# Fitting a nanobody to the loop and helices of mgp4

A surface that mixes charged side chains with exposed hydrocarbon poses a double problem: a binder must cover the nonpolar groups without leaving the charges stripped of water and unpaired. Such a site lies on GTPase activating protein homolog 4 (mgp4) of Dictyostelium discoideum.

Target sequence: IPIEEIMFKQKSKFPNLDIPYILVLLVNLIKKLDNGMGMKTEGIFRIPGHTSEVNALKKLINEQGEYQFPPDLYSIHPIASLLKLWLREMPQPLIPNYVYDKSLECQSIEEFIVFFKFLPASNQKIITYLAGFLNELVQPDNVVTSKMNLDNVAMVFAPSFLRCDSQDMILANVDREKTLVKLIIEGYLKLS

Starting nanobody (VHH): EVQLVESGGGLVQPGGSLRLSCAASGFTFDDWAMGWFRQAPGQEREFVALITFDSGETDYSDSAKGRFTISRDNAKNTVYLQMNSLKPEDTGVYFCAAARDFHTRGDWYEYWGQGTQVTVSS

All structures and binding outcomes described here came from computational prediction, not measurement. Residues are numbered sequentially along each chain, not by an antibody scheme. Each design was made from, and compared with, the best so far, called the incumbent.

## The CDR2 and CDR3 loops

Design 1 combined D59G in CDR2 with F102M and H103Y in CDR3. For predicted binding, these replacements were harmful. Neither this design nor the starting nanobody could be placed reliably on the target, so no contacts explained the loss.

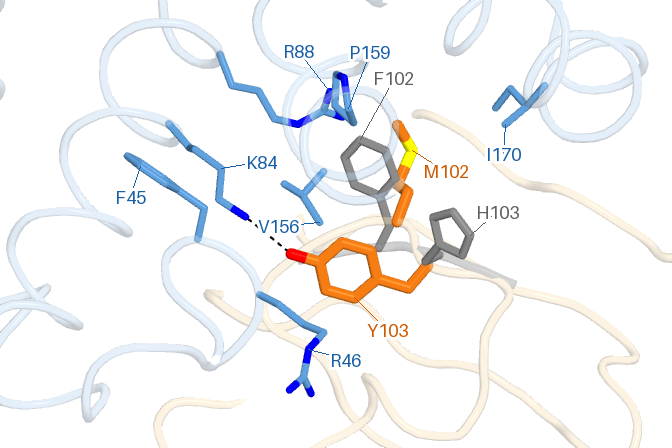
F102M and H103Y near target R46, K84 and R88, with the old binder laid onto the new pose (old side chains gray, new orange, target residues blue). In every panel, a dashed line is a polar contact in that particular model; the description keeps to bonds found in a majority of the models.

Design 2, with H103V and W108D in CDR3, was assessed; the computed verdict was probably detrimental. Both aromatic rings gave way to smaller groups, but the pose remained uncertain and the cause unclear.

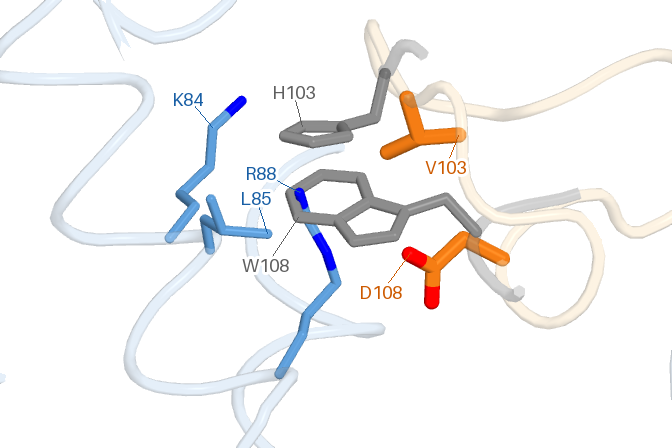
H103V and W108D near target K84, L85 and R88.

In design 3, the predicted effect of D54Q in CDR2 with F102P and W108Q in CDR3 was neutral. A pose did emerge: binder Q54 hydrogen-bonded to target R46, and binder Q108 lay against target L85 and R88, hydrogen-bonding to the latter. Binder P102 only grazed the surface. The starting nanobody remained the incumbent.

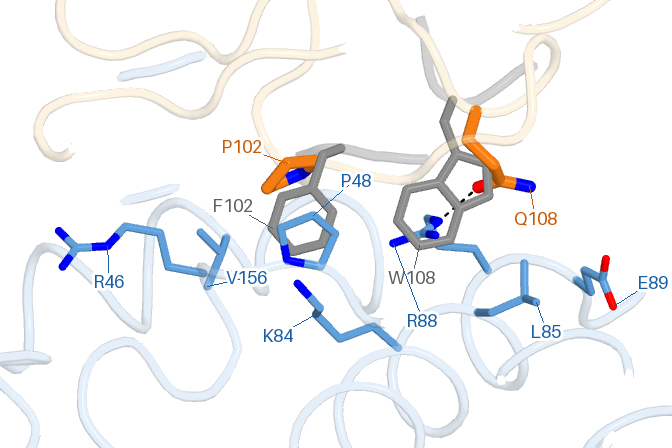
F102P and W108Q near target P48, L85 and R88.

Design 4 introduced F53W in CDR2 with F102Y and W108F in CDR3. For modelled binding, the set was slightly beneficial, and it became the incumbent. Where no reliable pose had existed, binder W53 now covered target R46 and P48 and hydrogen-bonded to the R46 backbone. Binder Y102 met target P48 and T51 and hydrogen-bonded to the backbone of target G49, while binder F108 rested on target L85 and R88. Rings bearing hydrogen-bond donors plausibly suited a loop offering both proline and exposed backbone, although no single replacement could be credited.

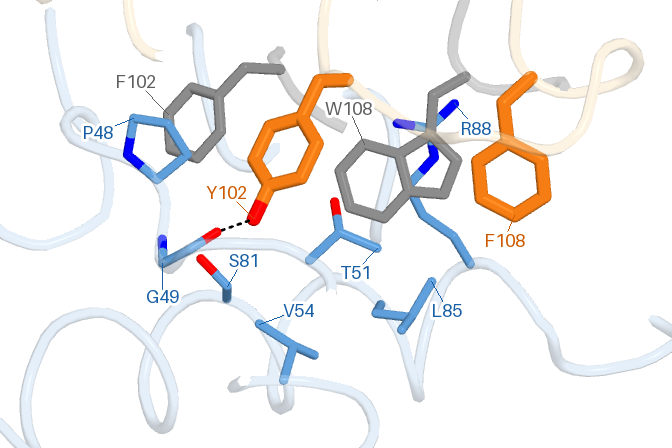
F102Y and W108F near target P48, G49, L85 and R88.

Design 5 paired L50Y in CDR2 with H103Y in CDR3; the predicted verdict was strongly beneficial, and both were kept. Binder L50 had made no steady contact, whereas Y50 reached target P48. At binder position 103, histidine had touched target L85, whereas tyrosine lay against target R88. Aromatic faces pack well on proline and arginine, which may explain the pair's success. Their neighbors also shifted. Binder W53 gained target V156, binder E57 gained target P48, and binder D59 hydrogen-bonded to the target T51 backbone. Lost were the salt bridge from binder D31 to target R46 and the bonds from binder W53 and Y102 to the target backbone.

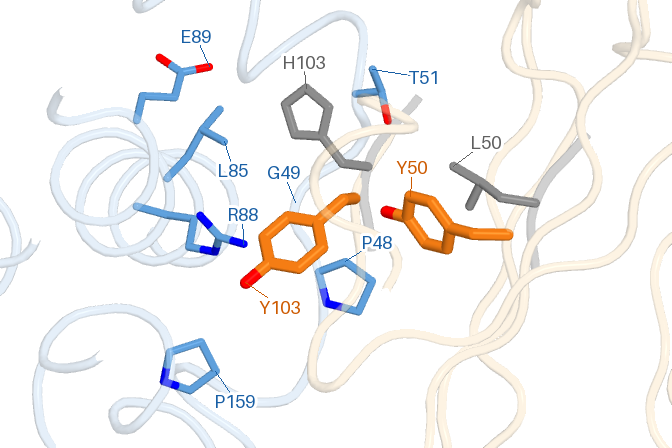
L50Y and H103Y near target P48, L85 and R88.

## CDR3 beside the target helix at I170

In design 6, the computed effect of E110S in CDR3, judged against the incumbent, was neutral, and it was not kept. Serine, like glutamate, packed against target I170 and made a backbone hydrogen bond to target Q167, suggesting that the charge was dispensable. Elsewhere, binder Y102 gained packing and a hydrogen bond with target K84, without net benefit.

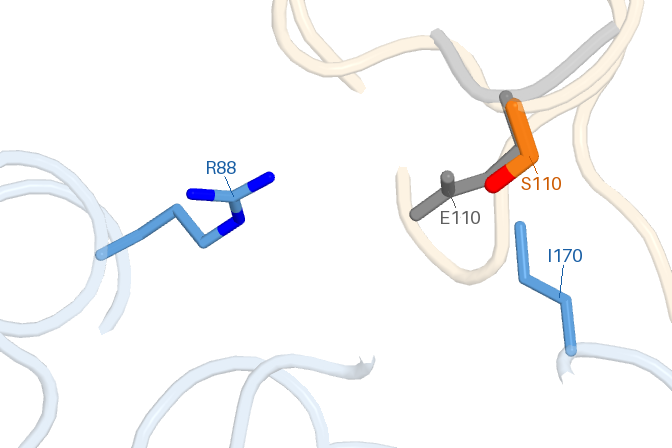
E110S near target R88 and I170.

For predicted binding, E110G in design 7 was probably harmful. Glycine preserved the backbone bond to target Q167 but had no side chain to lay on target I170. That loss, or greater loop flexibility, may have outweighed new contacts such as that of binder W32 with the same isoleucine.

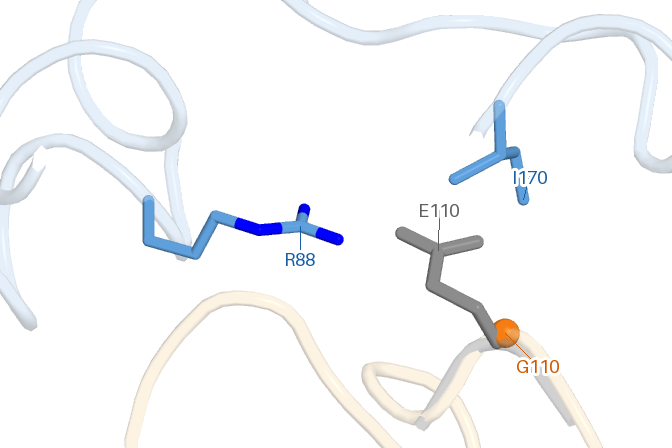
E110G near target R88 and I170.

## The target loop around P48

Design 8 carried Y50L and D59G in CDR2; the computed verdict was strongly detrimental. In the incumbent, binder Y50 covered target P48, and binder D59 hydrogen-bonded to target T51, including its backbone. With both replaced, no dependable pose remained, perhaps because CDR2 had lost its nonpolar and polar holds together.

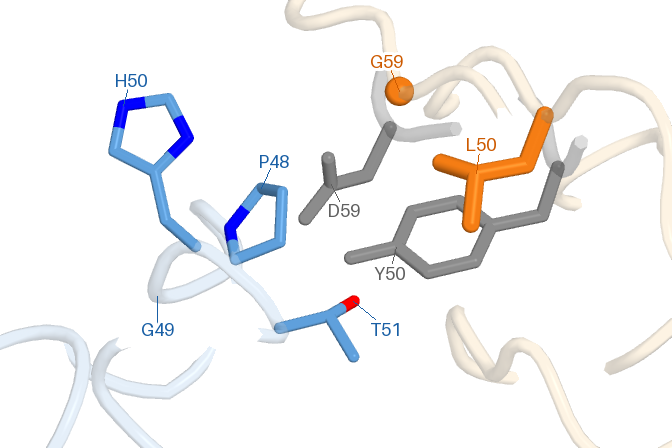
Y50L and D59G near target P48, H50 and T51.

In design 9, the effect of W53S in CDR2 was a large reduction in predicted binding. Tryptophan had spanned target R46 and V156, whereas serine merely brushed the arginine. Binder Y50 also lost contact with target P48. This single replacement suggested that the broad indole ring both covered its own patch and helped seat the rest of CDR2.

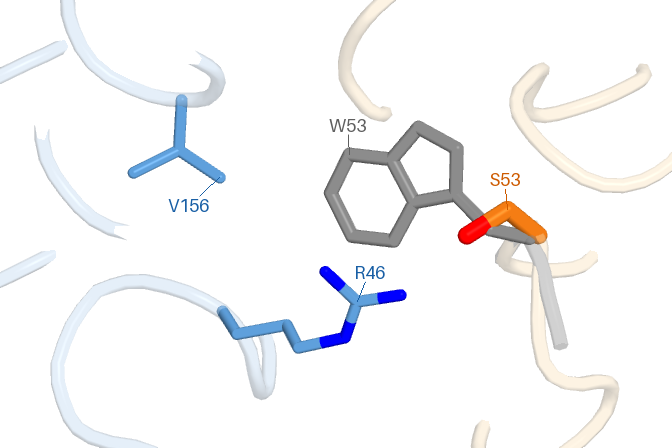
W53S near target R46 and V156.

Design 10 joined Y50L in CDR2 to Y102H in CDR3. For modelled binding, the pair was very harmful. Both binder tyrosines had touched target P48, and binder Y102 had also packed against and hydrogen-bonded to target S81. The pose became uncertain, possibly because the shorter side chains could not enclose the proline.

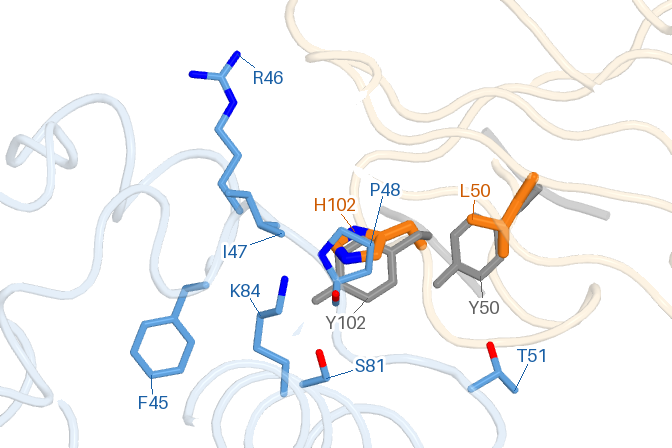
Y50L and Y102H near target P48, S81 and K84.

## CDR3 along the target helix from Q167 to E177

Design 11 carried E110D in CDR3; the predicted verdict was beneficial, and it became the incumbent. Aspartate, one methylene shorter, retained the backbone bond to target Q167 and the packing against target I170. Binder Y102 gained a hydrogen bond to target K84, but that bond had also appeared with the neutral E110S, so the contacts alone did not explain the improvement.

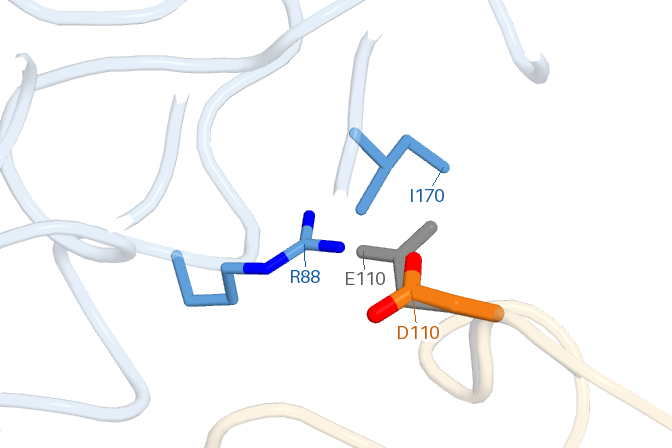
E110D near target R88 and I170.

In design 12, the effect of R100P in CDR3 was a large reduction in computed binding. Arginine had lain against target V174 and formed a salt bridge with target E177; with proline, the binder had no reliable placement. Proline lacks both reach and charge, and it restricts the backbone, any of which could have mattered.

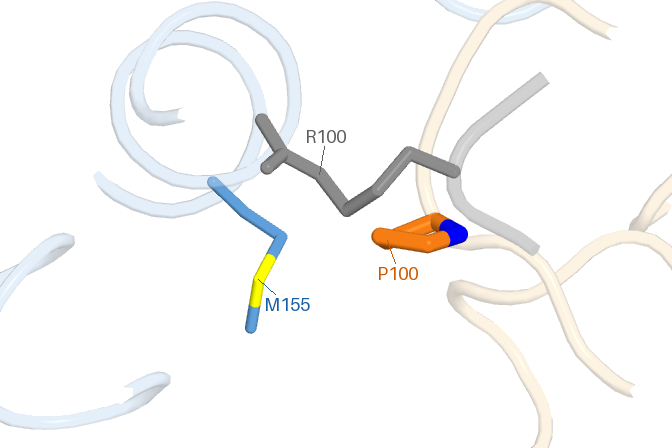
R100P near target M155, with the old binder laid onto the new pose.

## The target segment from R46 to T51

Design 13 combined D59Y in CDR2 with T104N and F108W in CDR3. For predicted binding, the combination was very harmful. Binder D59 and T104 had both contacted target T51, the aspartate through hydrogen bonds as well as packing, while binder F108 had rested on target R88 and E89. Larger side chains may have crowded these sites, but no trustworthy pose remained to show it.

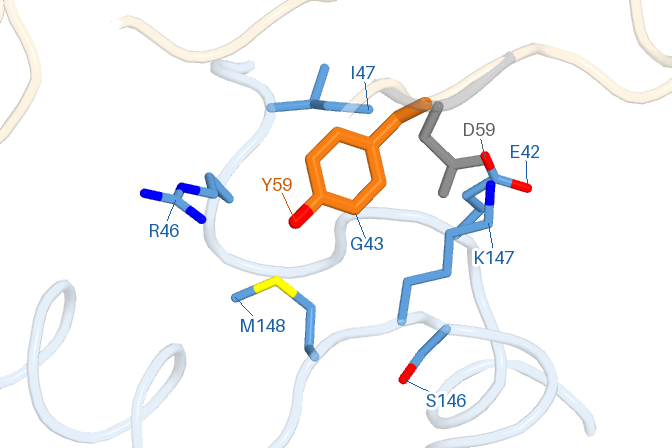
D59Y near target R46, I47 and K147, with the old binder laid onto the new pose.

Design 14 paired Y50V in CDR2 with T104H in CDR3; the modelled verdict was detrimental. Histidine preserved threonine's packing on target T51, but valine lost tyrosine's steady contact with target P48. Binder E57 also left that proline, and binder D59 lost a hydrogen bond to target T51. Valine, like leucine, was probably too short, although the histidine may have shared the blame.

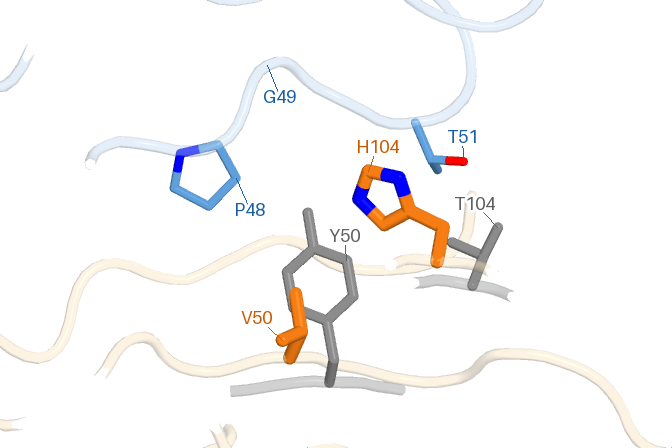
Y50V and T104H near target P48, G49 and T51.

In design 15, the effect of T52G and W53Q in CDR2 with Y102V in CDR3 was a reduction in predicted binding. Glycine gave up threonine's contact with target P48. Glutamine scarcely reached target R46 and, unlike tryptophan, missed target V156. Valine still touched target P48 but lost tyrosine's packing and hydrogen bonds with target S81 and K84. The smaller side chains apparently left too much of the site uncovered.

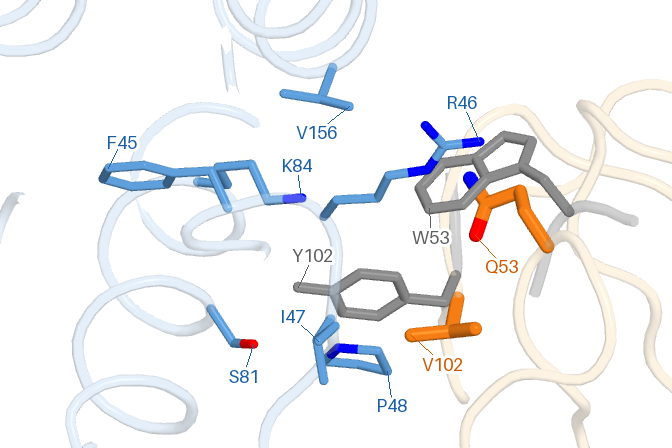
W53Q and Y102V near target R46, P48, S81, K84 and V156.

## The interface as a whole

Design 11 was the best overall, carrying L50Y, F53W, F102Y, H103Y, W108F and E110D. Its predicted binding was far better than that of the starting nanobody, and its interface was modelled with confidence.

Final sequence: EVQLVESGGGLVQPGGSLRLSCAASGFTFDDWAMGWFRQAPGQEREFVAYITWDSGETDYSDSAKGRFTISRDNAKNTVYLQMNSLKPEDTGVYFCAAARDYYTRGDFYDYWGQGTQVTVSS

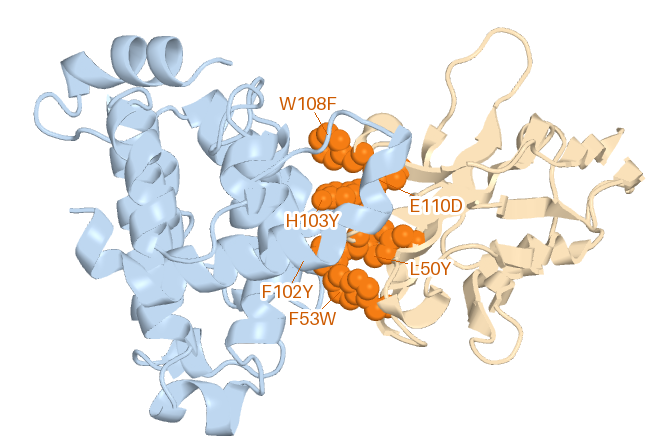
The final complex, with the target pale blue, the binder pale orange and side chains that differ from the start as orange spheres.

The predictions favored aromatic side chains around the target loop: binder Y50 on target P48, binder W53 across target R46 and V156, and binder Y102 linking target P48 to S81 and K84. Binder Y103 and F108 covered target R88 on a neighboring helix. Of these positions, only 53 was varied alone.

Around the rings, the favored design placed binder D59 for hydrogen bonding to target T51, and the long, positive binder R100 against target V174 and E177. At binder position 110, beside target I170, aspartate was preferred to glutamate or serine. The predictions argued against serine at binder position 53, proline at 100 and probably glycine at 110, and against combinations that shortened binder Y50 or Y102 or removed binder D59.